# Designing a nanobody against a cupredoxin family copper-binding protein

The target is a cupredoxin family copper-binding protein from Rhodobacterales.

Target sequence: MTTRRAFLAQSALGAAALAGLPRAAFAAGHQVTIQDFAFSPADLTVAAGDTVTFTNNDGAPHTATADGGAFDSGRMTRGMMSAITFETPGTYPYHCDFHPNMTGTITVT

Starting nanobody, numbered sequentially along the chain: QVQLQESGGGLVQAGGSLRLSCAASGSDISRYFTTWYRQAPGKQREWVATMSDDGETWYASSVEGRFTLSRDNAKNTVYLQMNSLKPEDTAVYYCNLGRGRADYWGQGTQVTVSS

Backbone model:
């Protein structure tokens, strides 16, 4: 029955072209810099699967610690980096565990 | 309720020394990161030094080698020993205790270094 081949070729070609792309090919890297006791950018929007790299440029140690516990960079001394991959959509307010007035937000779409 | 009292500020000649105290009540000071900040007139508040809960210390480059943090757990107090003071060290000095969402501040103590 050639009708089933034509149906599969038509539907598979359109769907395979869009659905066949690996999700990792759409992942992106983002940078948050810690300087002068502030996260920059303080508000950052990323897609699910994206990685955010926190870099501490201060002499003081800092963390990026989610208010709800979803992530924690751990202690970063001067020049240290921490990369965190965000898989689940949501809004993640965070702070420095050592200096709680340092705040930011990661929004995952 | 956690309260902080800074003390030990005053007027001193350049090259002199002062010791600031940050005394805590209502909680054990060693549970927190203790940070000293300072603010001079017309300037933004700046970081001076930090002591971790386990006693490790970090200093701003402008004070490293001249200022020393120490802690006396029996007195529930962190000290900032300030040696070789310069006129640019003139500021109000603030003590902060931070951990998680806990964020406690003292009222500040004035340090004035005359030339």

Every structure and binding effect described here is computed rather than measured.

## Round 1: G98V

Is the G98V variant worse at binding the target than the starting design?

Result: Yes, it is predicted to be far worse. The binder's G98, in CDR3, only grazes target D97, F98 and P100, and with valine no reliable bound arrangement emerges. A side chain that branches right beside the backbone may fit poorly against this target loop. The starting design remains the parent sequence.

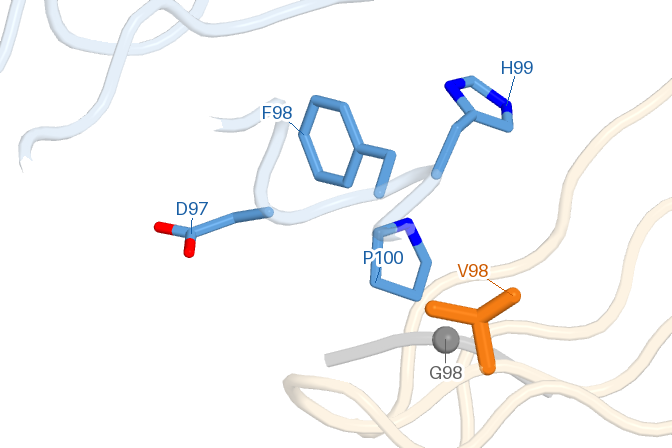
G98V near target D97, F98, H99 and P100, with the old side chain gray, the new one orange and target residues blue. Here and below, any dashes link polar atoms that lie close in one sampled model; some don't hold up in repeat predictions, and the text doesn't count them.

## Round 2: W58N

Up, down or flat: how does W58N affect binding?

Result: Sharply down, in the prediction. The binder's W58, in CDR2, rests against target P61, R75 and T77, whereas the asparagine variant cannot be placed with confidence. A small polar amide probably cannot replace the broad surface that tryptophan spreads across these residues. W58 stays.

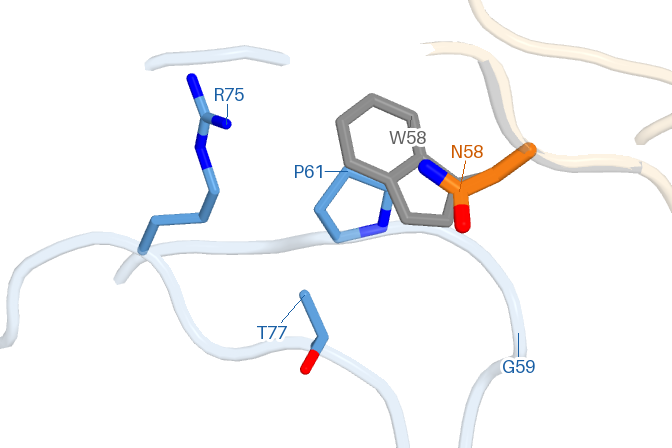
W58N laid onto the parent's pose, with target G59, P61, R75 and T77.

## Round 3: G98Y

Would G98Y hurt the binder's grip on the target?

Result: Yes, it is expected to weaken binding greatly. In place of glycine's light touch on target D97, F98 and P100, there is no dependable complex to inspect. Tyrosine's wide, rigid ring may be hard to accommodate between CDR3 and the target. The parent sequence is unchanged.

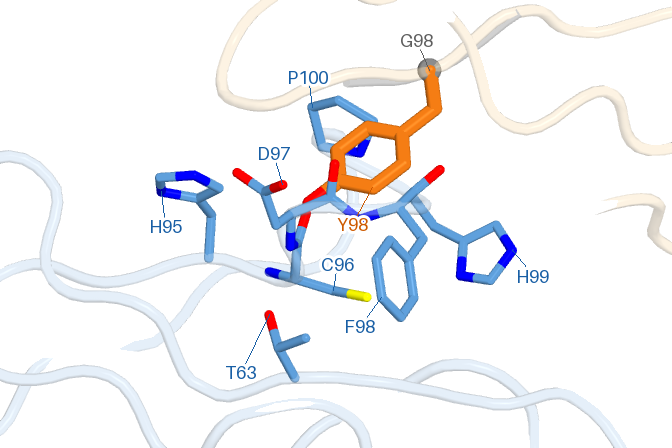
G98Y laid onto the parent's pose, with target T63 and H95 through P100.

## Round 4: T35H

Would ordering T35H give me a better binder than I have now?

Result: No, a much worse one is predicted. The binder's T35, in CDR1, hydrogen-bonds to target H99, and the variant has no well-defined binding mode. Histidine can also form hydrogen bonds, but its ring may be too bulky for this spot. The substitution is dropped.

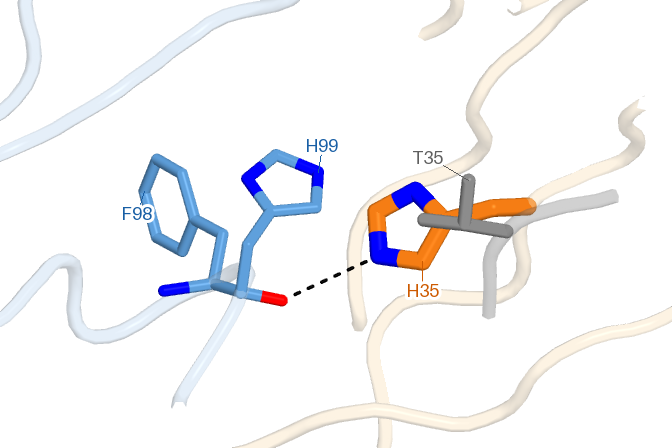
T35H beside target F98 and H99.

## Round 5: E56L

What happens to binding in the E56L variant?

Result: Predicted binding goes down. The binder's E56, in CDR2, forms a salt bridge with target R75, which leucine merely brushes. Losing the negative charge opposite the arginine is the likely cost, and leucine offers little packing in return. E56 is retained.

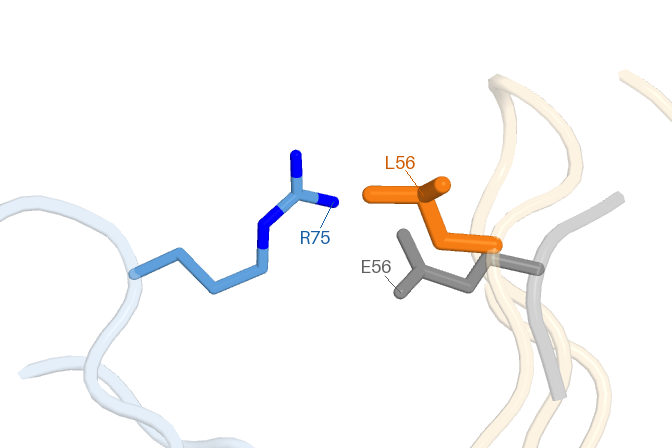
E56L beside target R75.

## Round 6: D103V

Does the D103V variant bind the target less well than the parent sequence?

Result: Yes, far less well, by prediction. The binder's D103, in CDR3, lies against target P100, while the valine variant finds no convincing placement. That contact alone does not explain the loss, since valine could in principle pack against proline too. The parent sequence keeps D103.

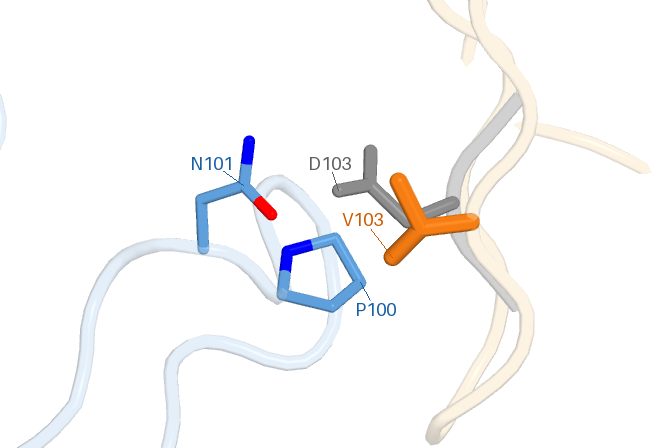
D103V with target P100 and N101.

## Round 7: G100D

Does G100D send binding up, send it down or leave it flat?

Result: Down, as modelled. The binder's G100, in CDR3, uses its backbone to hydrogen-bond with target D97, including that residue's backbone. Aspartate preserves this bonding but brings a negative charge close to the negative D97, so repulsion is a plausible cause. Glycine stays.

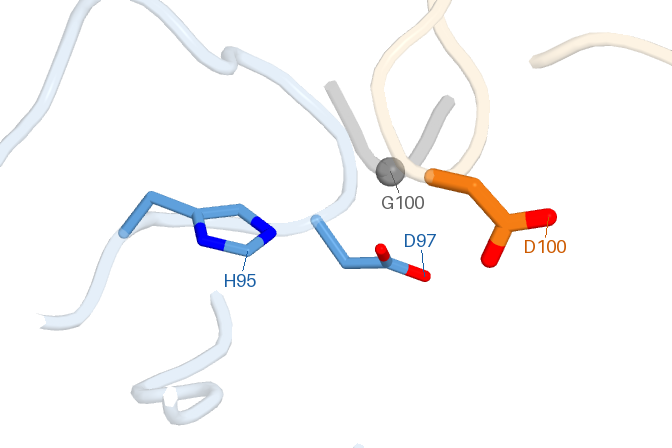
G100D with target H95 and D97.

## Round 8: F33H

Would F33H loosen the binder's hold on the target?

Result: No, it is predicted to improve it. The binder's F33, in CDR1, sits against target P61 and F98. Histidine gives up the proline but keeps F98, and it both touches and hydrogen-bonds to target D97. A polar ring seems well suited to a patch where an aromatic residue adjoins an acid.

Elsewhere, binder T50 and W58 gain contact with target F98, and binder D53 forms a salt bridge with target R75. F33H joins the parent sequence.

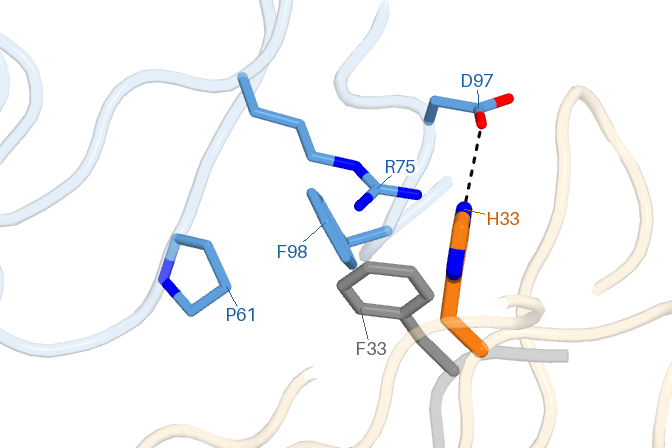
F33H among target P61, R75, D97 and F98.

## Round 9: R99T

Would I get a better binder by ordering R99T?

Result: No, the prediction is a worse binder. The binder's R99, in CDR3, makes a salt bridge with target D97. Short, neutral threonine only skims target D97 and P100, which suggests that arginine's reach and charge matter in this parent. R99 is kept.

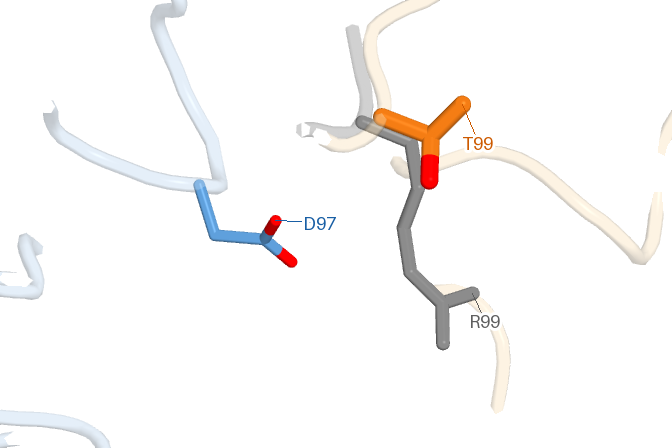
R99T beside target D97.

## Round 10: S52A

How does binding respond to S52A?

Result: It is expected to rise. The binder's S52, in CDR2, makes only glancing contact with target R75 and F98, whereas alanine settles against F98. Removing the hydroxyl probably gives the aromatic ring a more compatible, nonpolar neighbour. S52A is carried forward alongside F33H.

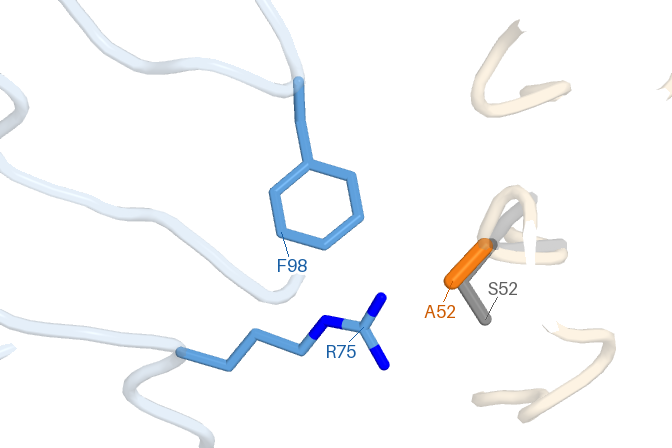
S52A with target R75 and F98.

## Round 11: T35P and A52S

Is the variant with T35P and A52S worse at binding than the parent sequence?

Result: Yes, it is computed to be worse. In this parent, binder T35 hardly reaches target H99, and proline makes similarly faint contact with target F98 and H99. Serine at binder position 52 trades alanine's packing for a light touch on target R75 and F98. Binder W58 also loses its packing against target R75.

Undoing S52A plausibly contributes, and proline may strain the backbone, but their shares cannot be separated. Neither substitution is kept.

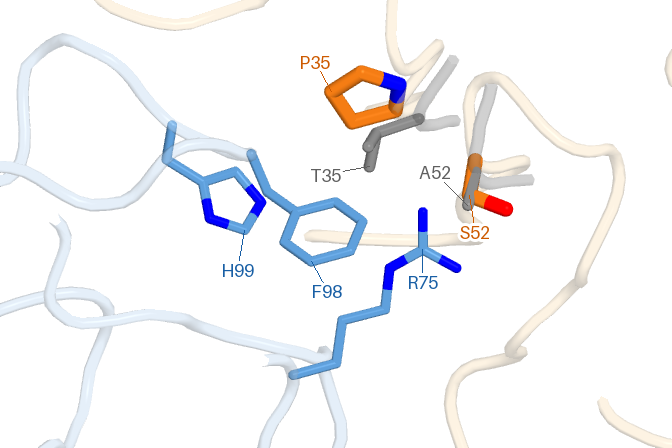
T35P and A52S with target R75, F98 and H99.

## Round 12: D28T and G98R

Up, down or flat: where does binding go with D28T and G98R?

Result: Up, according to the prediction. Binder position 28, in CDR1, has no lasting target contact before or after. At binder position 98, where glycine hardly met the target, arginine hydrogen-bonds to the backbone of target C96 and lies along D97, F98, H99 and P100. Its flexible chain may follow this loop in a way that valine and tyrosine cannot.

Binder T50 gains a hydrogen bond to target H99, while binder N96 and R101 gain packing against target P100 and H95, respectively. Binder Y37 loses its packing with target F37, binder T50 with target P61, and binder R99 loses its salt bridge to target D97. The contacts point toward G98R, but neither substitution is tested alone. Both enter the parent sequence.

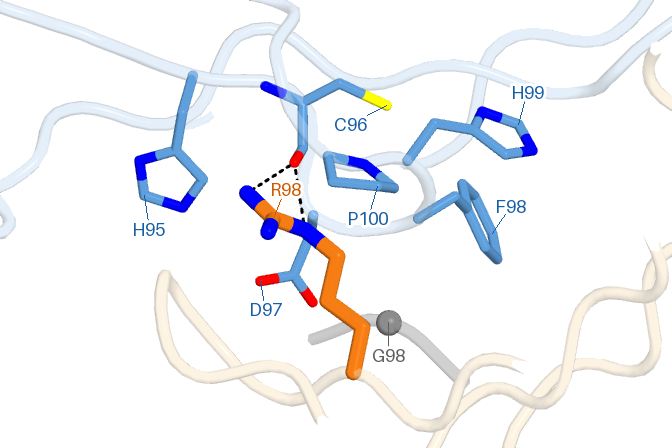
G98R with target H95 through P100.

## Round 13: D54E and G100R

Would D54E with G100R hurt the binder's grip?

Result: Yes, the pair weakens modelled binding. At binder position 54, in CDR2, either acid forms a salt bridge with target R75. Arginine at binder position 100 loses glycine's backbone hydrogen bond to target D97 and only brushes target H95, C96 and D97.

Binder H33 also loses its hydrogen bond and packing with target D97, and binder A52 its packing with target F98, although binder D103 gains contact with target P100. A disturbed CDR3 is a reasonable guess, but D54E may share the blame. Both are discarded.

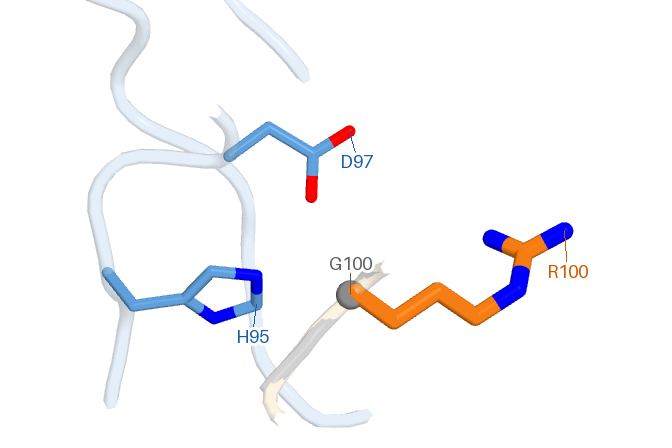
G100R with target H95 and D97.

## Round 14: G100I

Would ordering G100I improve on my current binder?

Result: No, it is expected to be far worse. Binder G100 hydrogen-bonds through its backbone to target D97, and the isoleucine variant yields no trustworthy complex. With acidic, basic and hydrophobic replacements all appearing in poorer designs, this position may need glycine's small size or backbone freedom. G100 remains.

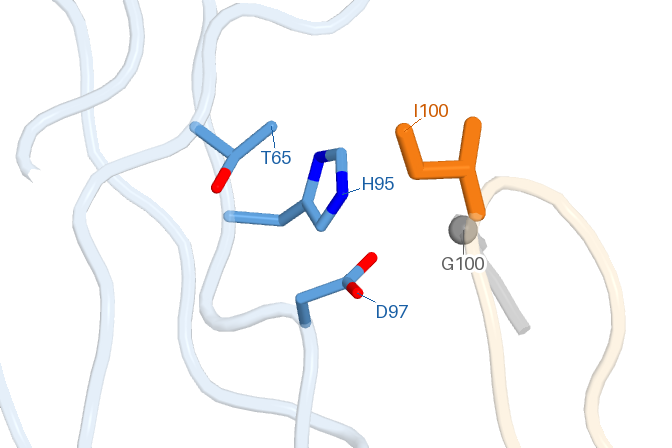
G100I laid onto the parent's pose, with target T65, H95 and D97.

## Round 15: H33D

What becomes of binding with H33D?

Result: It is predicted to fall steeply. Binder H33 hydrogen-bonds to target D97 and rests against D97 and F98. Aspartate still meets target F98, but it forms a salt bridge with target R75, and the nanobody shifts position.

Binder Y37 gains a hydrogen bond to the backbone of target F98, and binder W47 meets target H99. However, binder T50, A52 and D54 lose their respective interactions with target H99, F98 and R75. Repulsion from target D97 may drive the move, and the new salt bridge evidently does not compensate. H33 stays.

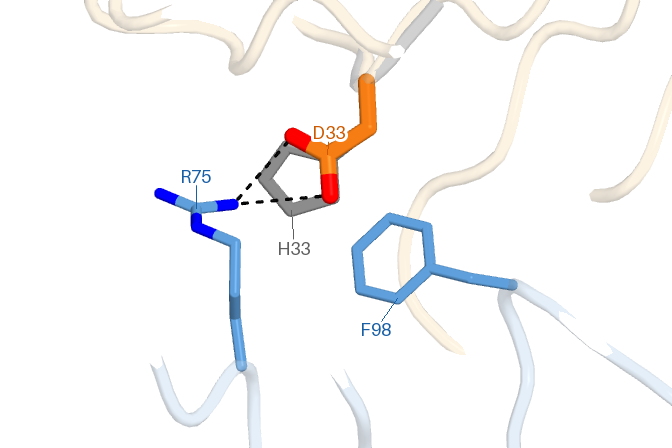
H33D with target R75 and F98, the parent binder laid onto the variant's pose.

## Round 16: T35N

Is the T35N variant a poorer binder than the parent sequence?

Result: No, it is predicted to be better. Binder T35 now leans on target H99, whereas asparagine hydrogen-bonds to the backbone of target F98. Binder Y37 also gains packing against target P100. The compact amide may reach the target backbone without the bulk of histidine, and it offers a donor that proline lacks. T35N is adopted.

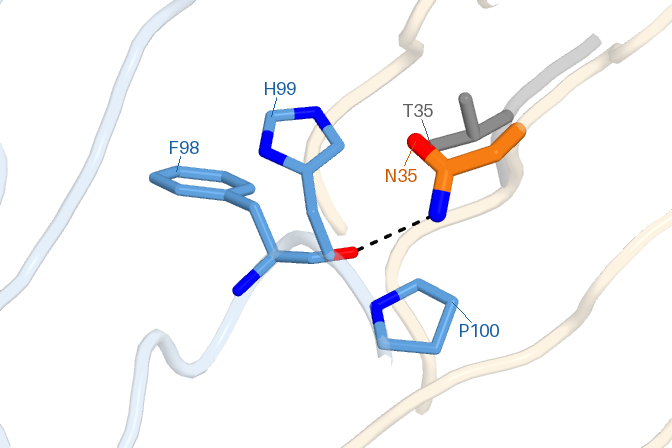
T35N with target F98, H99 and P100.

## The resulting design

The best design carries D28T, F33H, T35N, S52A and G98R. It is predicted to bind far better than the starting nanobody, and its interface is modelled with confidence.

Final sequence: QVQLQESGGGLVQAGGSLRLSCAASGSTISRYHTNWYRQAPGKQREWVATMADDGETWYASSVEGRFTLSRDNAKNTVYLQMNSLKPEDTAVYYCNLRRGRADYWGQGTQVTVSS

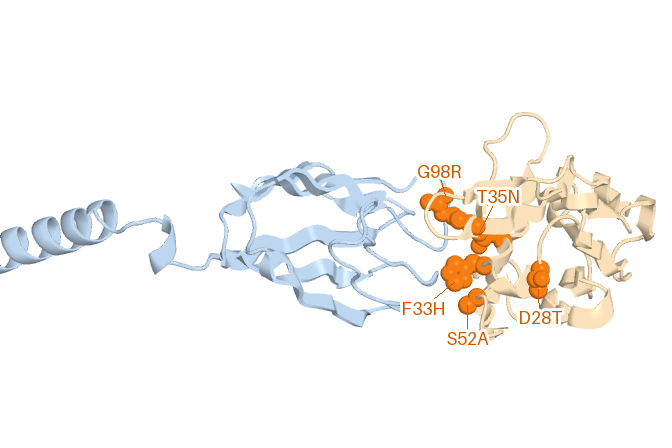
The whole final complex, with the target pale blue, the binder pale orange and side chains that differ from the start as orange spheres.

## What does this target want from a binder?

The predictions favor a close fit to the target loop from C96 to P100. On the binder, that means a polar ring at position 33 for target D97 and F98, a compact amide at 35 for the F98 backbone, and a small nonpolar residue at 52 for the F98 ring. A long, flexible arginine at binder position 98, tested only together with D28T, runs along the loop, while binder G100 offers its backbone to target D97.

Around that core, the predictions favor a broad aromatic at binder position 58 and an acid at 56 facing target R75, which binder D54 also engages. Other modelled contacts are not tested by substitution: binder W47 with target F37 and A60, binder T50 with target H99, binder Y37 and W105 with target P100, and binder R101 with target D67 and H95.

The predictions argue against acids near target D97 at binder positions 33 and 100, and more broadly against replacing binder G100. They also disfavor valine or tyrosine at binder position 98, histidine and possibly proline at 35, and, in the parents tested, threonine at 99 or valine at 103.